Fitting an antibody to a helical patch on DNA primase

How do you grip a surface that is both greasy and charged? This site on DNA primase from Alphaproteobacteria mixes leucines and alanines with acidic and basic side chains. A binder has to cover nonpolar surface without cutting charges off from water, unless it offers them a partner.

The target sequence, possibly one domain of the protein: MSGLYSGGQPDRLRRVDFAAINRAALRNALGVVRGLLPDGRLEGHEYAFRNPLRPDKRFGSAKVNILNGRWADFATGDGGGDLVSLAAFVSGLPQREAAIRLAQSLGVSPWA

The starting antibody Fv: VH: QVQLQQPGAELVKPGASVKLSCKASGYTFSYYNLHWVKQRPGHGLEWIGEIDNILNVLNYNEKIQKKATLTADKSSSTAFMQLSSLTSEDSAVYYCARQQRGRVLAVWGAGTTVTVSS VL: DILLTQSPAILSVSPGERVSFSCRASQSVDNYLHWYQQRTNGSPRLLIKYASTLVSGIPSRFSGSGSGTDFTLSINSVESEDIANYYCQQNDLLPLTFGSGTKLEIK

Here is the predicted structure of the unmutated complex.
């Protein structure tokens, strides 16, 4: 058997527990952001990174707070309130799919 | 310049295994997902699976018999697909392809031709 | 799985003619439908992404249209270099699936 089955529901129809996934991600926030953005640099409680949508020569316009998961690129206006949204941004996947994959990587169930 | 380098050919015996490589260059390997696609002579294209280097997961085509095991070595920027228990139906060209942002397969290797012959 | 049905299997046209390739999905894929060209002994080459967006470096004679379940790739004036197989591919749901292809021949 592969995947997570619950009462015969197909995975694509199940509700994702975004809050639980975000809580699990925050328990290892530095590990998560280093995995997503391996060339970044921790500066206090903020992890500075190169925005993957904007190749530029200047490092550090984009940051994620490892205490709460909020992130922004102050040069482009991109941003989000949690690590799931960051994962979706970096991967270019829909938020639901990024959340499911992030949960899988963290070893937690994505389902509500 | 973005490239995916694959060996051109592999000749293998039925029942054996083969490990195909896809060496990436010209970009940061860990920022892009890699996909594997099979094409038998006279047949269309069949998706085998992907390595999600960003979120660190593997996805396989669960609707076919699993023949493939996907791995990657990030230090060498190389993805691998091992094919096991080979039969003549596994004779095909195997492509690796890089996912562009937005889930599009924009960069393809030249393919490895696997020939399974007794 | 989302089945992509391409028709016809073979298109035979004269140089300079307009040609259209059809792809029908078994369920809606919104605009997550892409078109590839594959010449003999070549790798797939992305032509159109997201149903209608022409990829940089692809000649402007190629265009795409459609959404949901019905999609069309068009070449407004076929050239001899366009002899190839053409495939549609969806990435709305895993597994990724490809159509069976349409071969373009020049009379």
């Amino acid at each position: 058997m592969s995947g997570l089955y619950s009462g015969g529901q197909p995975d694509r129809l199940r509700r994702v527990d975004f809050a639980a996934i975000n809580r699990a991600a925050l328990r290892n926030a530095l590990g998560v952001v280093r995995g997503l953005l391996p060339d970044g640099r921790l500066e206090g409680h903020e992890y500075a990174f190169r925005n993957p949508l904007r190749p530029d020569k200047r490092f550090g316009s984009a940051k994620v707070n490892i205490l709460n998961g909020r992130w922004a690129d102050f040069a482009t206006g991109d941003g989000g309130g949690d690590l799931v949204s960051l994962a979706a941004f970096v991967s270019g996947l829909p938020q639901r799919e990024a959340a499911i994959r992030l949960a899988q990587s963290l070893g937690v169930s994505p389902w509500a | 310049q973005v490239q995916l380098q694959q060996p051109g050919a592999e000749l293998v015996k039925p029942g054996a295994s083969v490990k195909l490589s896809c060496k990436a260059s010209g970009y940061t390997f860990s920022y892009y997902n890699l996909h594997w696609v099979k094409q038998r002579p006279g047949h269309g294209l069949e998706w085998i699976g992907e390595i999600d280097n960003i979120l660190n997961v593997l996805n396989y085509n669960e609707k076919i018999q699993k023949k493939a095991t996907l791995t990657a070595d990030k230090s060498s920027s190389t993805a691998f697909m091992q094919l096991s228990s080979l039969t003549s139906e596994d004779s095909a060209v195997y492509y690796c392809a890089r996912q562009q942002r937005g889930r599009v397969l924009a960069v393809w290797g030249a393919g490895t031709t696997v020939t399974v012959s007794s | 799985d989302i089945l992509l049905t391409q028709s016809p299997a073979i298109l035979s046209v004269s140089p300079g003619e307009r040609v259209s390739f059809s792809c029908r999905a078994s369920q809606s894929v919104d605009n997550y439908l892409h078109w590839y060209q594959q010449r003999t002994n070549g790798s797939p080459r992305l032509l159109i992404k997201y149903a209608s967006t022409l990829v940089s470096g692809i000649p402007s004679r190629f265009s795409g249209s459609g959404s949901g379940t019905d999609f069309t790739l068009s070449i407004n004036s076929v050239e001899s270099e366009d002899i190839a197989n053409y495939y549609c591919q969806q990435n709305d749901l895993l597994p990724l699936t490809f159509g069976s292809g349409t071969k373009l021949e020049i009379k």

None of these antibodies has been made or tested, so every structure and outcome is a computed prediction. H: and L: mark the heavy and light chains, and unprefixed residues belong to the target. Numbering runs sequentially along each chain and follows no antibody scheme.

At the start, the second heavy-chain binding loop, CDR-H2, lays H:Ile54, H:Leu55 and H:Val57 against the target's helices, while H:Glu50 and H:Asp52 form salt bridges with target Arg101. At each step, a script mutates the baseline, the best design so far.

What does H:I54W/H:R101W do? Result: the variant is predicted to bind far worse. In the baseline, H:Ile54 rests on target Val90 and Ser91, while H:Arg101, in CDR-H3, lies against Leu53 and hydrogen-bonds to the backbone of Phe89 and Val90. With two tryptophans, no reliable binding arrangement emerges. Added bulk or lost hydrogen bonds could be responsible.

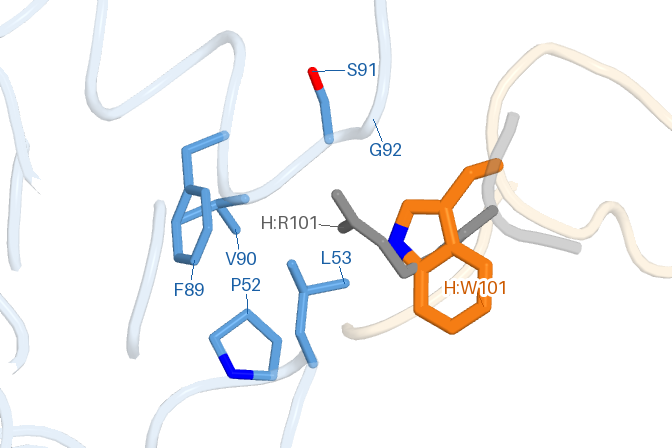
H:R101W is overlaid on the baseline pose, with the old side chain gray, the new one orange and target residues, including Leu53, Phe89 and Val90, blue. Dashes in these pictures mark polar contacts in a single prediction; only those that persist from model to model count as bonds in the text.

How does H:N56S/H:Q99E fare? Result: it is predicted to bind worse. H:Asn56 only grazes target Ser105, and serine grazes both Ser105 and Met1. H:Gln99 brushes Ser91 and Leu93, whereas glutamate finds no lasting contact. An unpartnered charge may be unwelcome there, though either mutation could carry the cost.

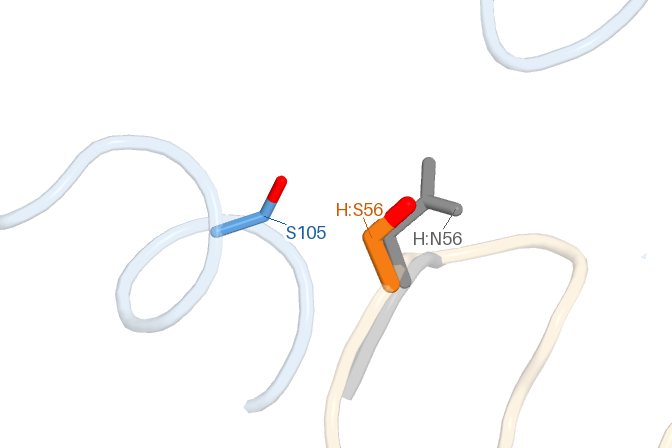
H:N56S is shown beside target Ser105.

What about H:I54A/H:L55Y? Result: predicted binding is far worse. H:Leu55 normally nestles against target Ser91, Ala98 and Arg101. This pair enlarges it and adds a hydroxyl while trimming its neighbour's nonpolar surface. The modelled complex is too uncertain to show which matters.

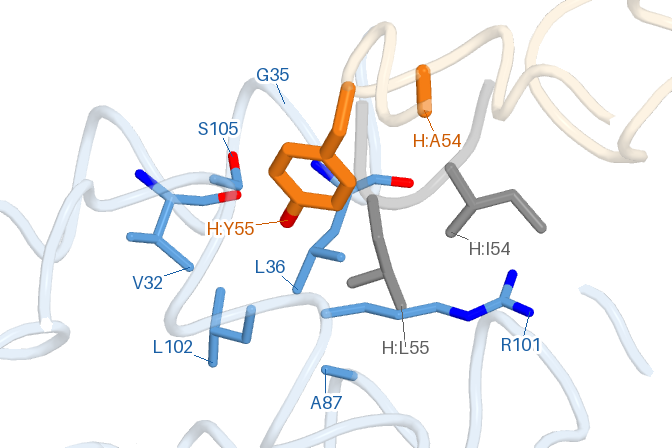
H:I54A/H:L55Y is overlaid on the baseline pose near target Leu36, Ala87 and Arg101.

And H:I54Y alone? Result: this antibody is predicted to bind far worse, and it cannot be placed with confidence. Here the loss belongs to one mutation. Isoleucine's compact, branched shape probably suits target Val90 and Ser91 better than a long aromatic side chain does.

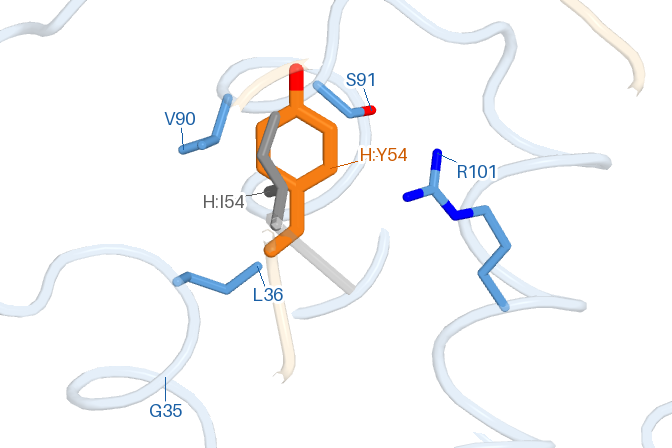
H:I54Y appears with target Leu36, Val90 and Ser91.

What follows from H:L58I/H:R101P? Result: it is predicted to bind far worse, with no dependable pose. H:Leu58 only skims target Gln104, so suspicion falls on the proline, which cannot donate arginine's hydrogen bonds and may distort CDR-H3.

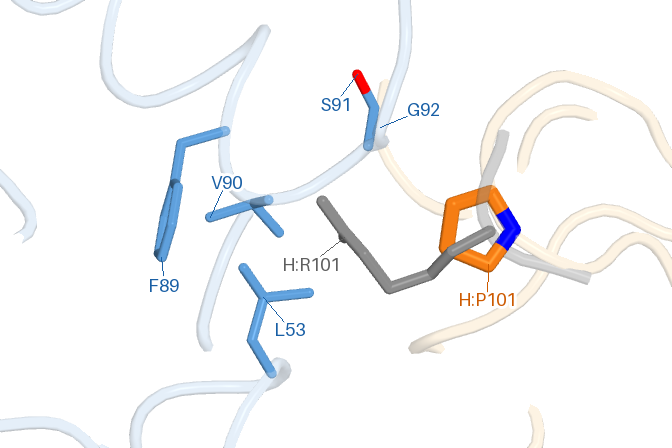
H:R101P is superimposed on the baseline pose by target Leu53, Phe89 and Val90.

How do the small polar side chains of H:I54T/H:R101S perform? Result: the pair is predicted to bind far worse, and its placement is unresolved. Threonine keeps isoleucine's branching but offers target Val90 less nonpolar surface, and serine is probably too short to reach the backbone that arginine holds.

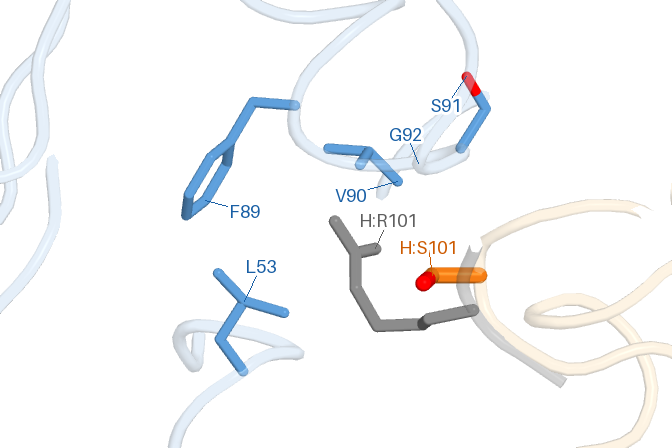
H:R101S is laid over the baseline pose near target Leu53, Phe89 and Val90.

What happens with H:Y31V/H:G102Y? Result: the prediction is far worse binding, without a trustworthy complex. H:Tyr31, in CDR-H1, leans on target Pro38 and hydrogen-bonds to Asp39, a bond that valine's side chain cannot make. H:Gly102 lightly touches target Gly92, where a ring may lack room.

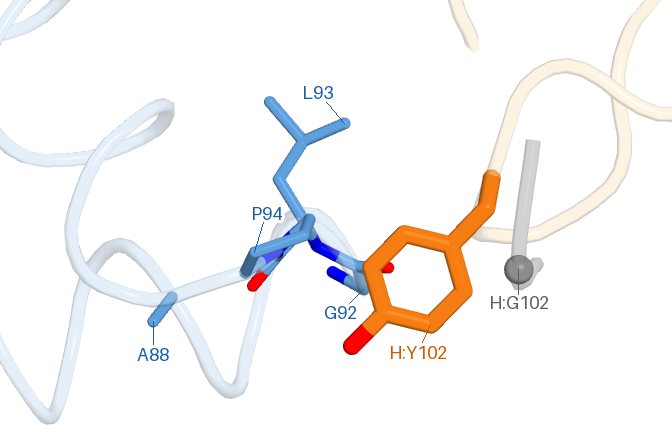
H:G102Y is overlaid on the baseline pose beside target Gly92, Leu93 and Pro94.

Where does H:Y31R/H:N56Y lead? Result: this variant is predicted to bind far worse. It replaces the tyrosine facing target Pro38 and Asp39, and puts a large ring where H:Asn56 just reaches Ser105. No credible pose is available to separate the two effects.

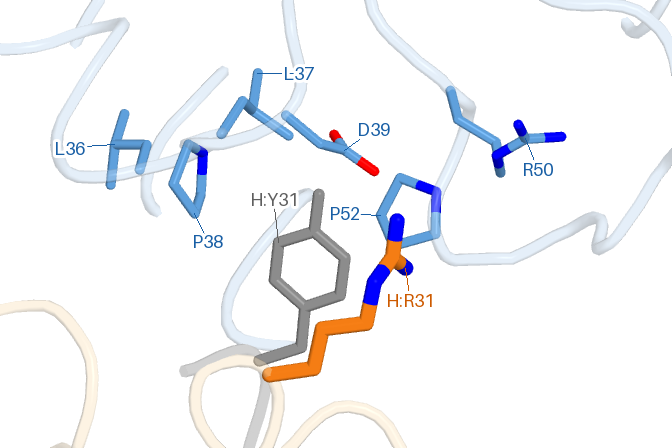
H:Y31R is superimposed on the baseline pose near target Pro38, Asp39 and Arg50.

What about H:Y31R/L:L93E? Result: it is predicted to bind better, and both mutations enter the baseline. H:Arg31 trades tyrosine's packing and hydrogen bond for a salt bridge with target Asp39. In CDR-L3, L:Leu93 has no stable contact, while the glutamate brushes target Arg12. Both mutations bring opposite charges together, so either may help. This also suggests that the previous loss involves H:N56Y, alone or in combination.

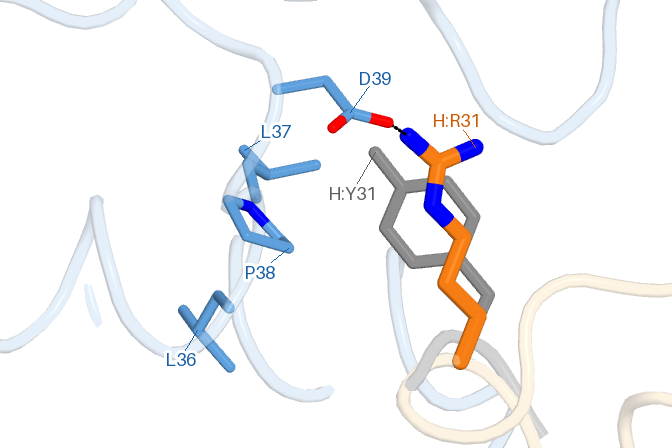
H:Y31R is shown with target Pro38 and Asp39.

What does H:R31I/H:D52Y change? Result: binding is predicted to be far worse, with no convincing arrangement. Neither new side chain is charged, so the salt bridges from H:Arg31 to target Asp39 and from H:Asp52 to target Arg101 cannot form, a plausible cause of the loss.

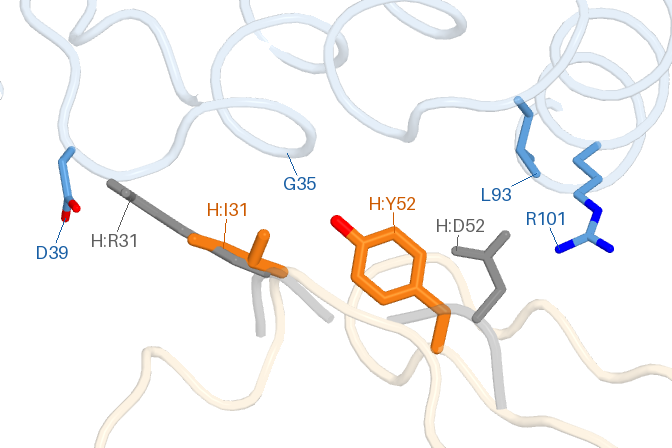
H:R31I/H:D52Y is laid over the baseline pose with target Asp39 and Arg101.

How does H:V57I fare? Result: it is predicted to bind far worse. Valine sits against target Arg101, Gln104 and Ser105, and isoleucine adds just one carbon, yet the antibody can no longer be reliably positioned. The contacts do not explain so large an effect.

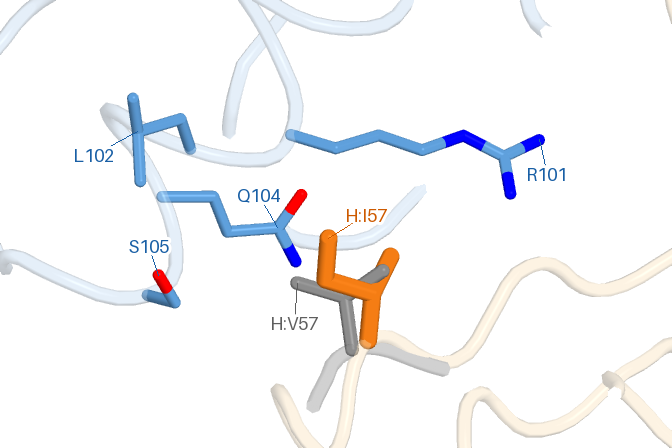
H:V57I is overlaid on the baseline pose by target Arg101, Gln104 and Ser105.

What comes of H:L55F/L:D30S? Result: the design is predicted to bind better and becomes the baseline. Going into this step, H:Leu55 packs only against target Arg101. Phenylalanine reaches Leu36, Ala87, Ser91, Ala98 and Leu102 as well, and keeps the backbone hydrogen bond to Ser105, apparently filling a largely nonpolar hollow between helices.

Elsewhere, H:Gly102 gains a backbone-to-backbone hydrogen bond with Ser91, while H:Val57 loses its packing against target Arg101 and H:Arg103 its packing against Leu93. Neither L:Asp30 nor its replacement holds a contact, so the ring is the likelier contributor, though it is never tried alone.

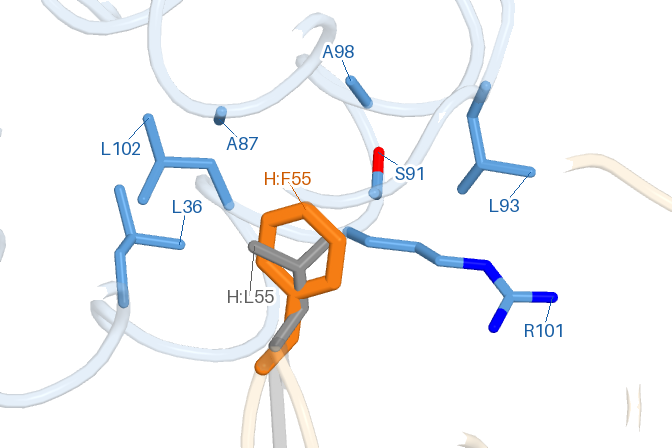
H:L55F appears among target Leu36, Ala87, Ala98 and Leu102.

What is the effect of H:R31H/H:E50S? Result: it is predicted to bind far worse, and the pose becomes uncertain. In this baseline, H:Arg31 hydrogen-bonds to the backbone of target Leu36, which the shorter histidine may not reach. Serine also gives up the salt bridge from H:Glu50 to target Arg101.

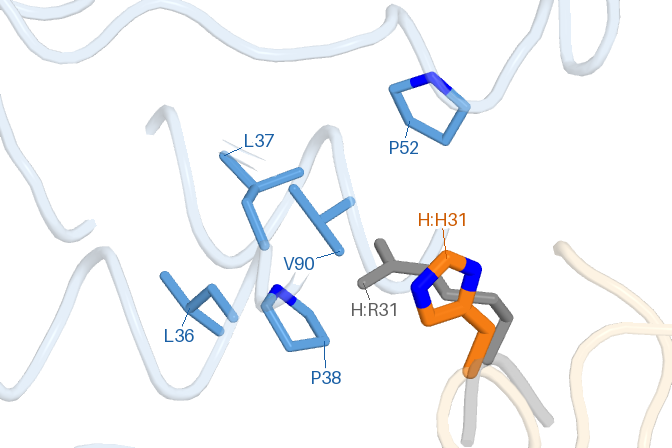
H:R31H is superimposed on the baseline pose near target Leu36 and Pro38.

And H:E50S/H:I54E? Result: far worse binding is predicted, again without a reliable complex. The same salt bridge is removed, and a carboxylate replaces the isoleucine resting on target Ser91. Net charge is unchanged, which suggests that where an acid sits matters.

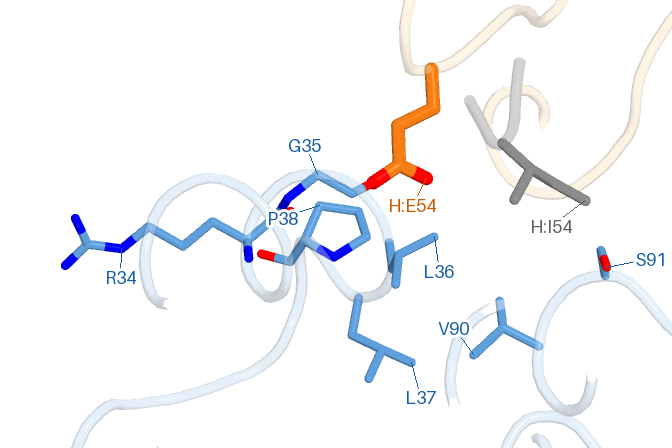
H:I54E is laid over the baseline pose beside target Leu36, Val90 and Ser91.

What does H:N33Y do in CDR-H1? Result: the variant is predicted to bind far worse. Asparagine only grazes target Arg101, whereas tyrosine presses against it, and L:Glu93 gains packing with Arg12. These added contacts do not explain the loss, although the ring might disturb the charged surroundings of target Arg101.

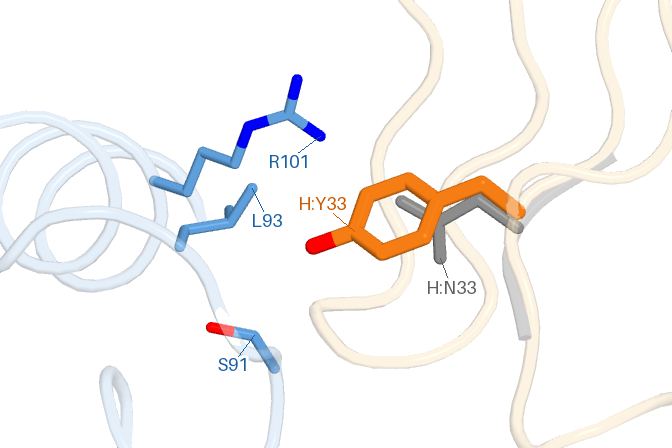
H:N33Y is shown with target Ser91, Leu93 and Arg101.

How does H:V57I behave on the present baseline? Result: it is predicted to bind better and is kept. Valine here contacts target Gln104 and Ser105, and isoleucine also recovers the packing against Arg101. In CDR-L1, L:Gln27 gains contact with Arg12. The two attempts at this mutation differ only by H:L55F/L:D30S, so perhaps the phenylalanine shifts the loop enough to leave a gap for the extra carbon.

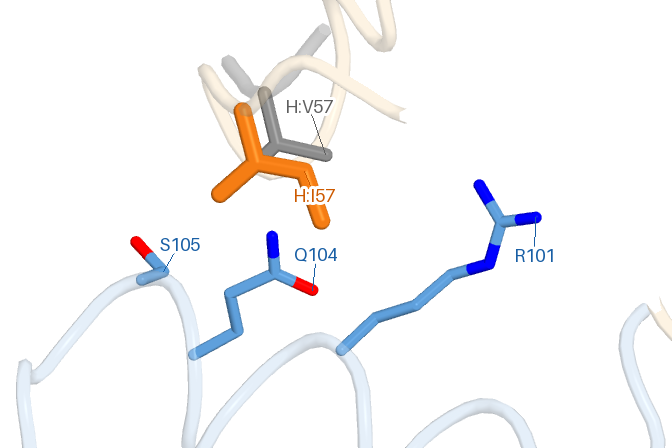
H:V57I appears beside target Arg101, Gln104 and Ser105.

The best design overall carries H:Y31R/H:L55F/H:V57I/L:D30S/L:L93E and is predicted to bind far better than the start.

Its sequence: VH: QVQLQQPGAELVKPGASVKLSCKASGYTFSRYNLHWVKQRPGHGLEWIGEIDNIFNILNYNEKIQKKATLTADKSSSTAFMQLSSLTSEDSAVYYCARQQRGRVLAVWGAGTTVTVSS VL: DILLTQSPAILSVSPGERVSFSCRASQSVSNYLHWYQQRTNGSPRLLIKYASTLVSGIPSRFSGSGSGTDFTLSINSVESEDIANYYCQQNDELPLTFGSGTKLEIK

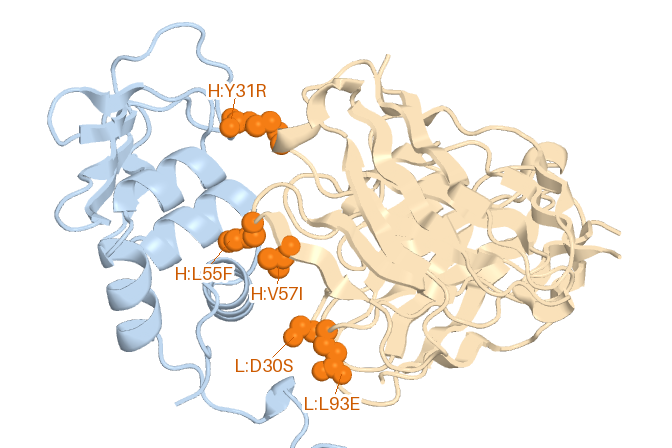
The final complex has the target in pale blue and the binder in pale orange, with side chains that differ from the start as orange spheres.

So what does this target want? The predictions favor a nonpolar core in CDR-H2: H:Phe55 between the helices, H:Ile54 against Ser91, and H:Ile57 along Arg101, Gln104 and Ser105, the last only in the background containing the phenylalanine. Around that core they favor matched charges, with H:Glu50 and H:Asp52 on target Arg101 and H:Arg31 on Asp39. In CDR-H3, H:Arg101 reaches the backbone of Phe89, H:Gly102 bonds to that of Ser91, and H:Arg103 covers Leu93 and Pro94. The light chain adds only modest contact, at Arg12.

The predictions disfavor tyrosine in place of H:Asn33 or H:Ile54. They also go against every variant that replaces H:Ile54, H:Arg101, H:Gly102 or either of those two acids, although most of that evidence comes from paired mutations. The favored binder keeps these residues and fills the nonpolar space beside them.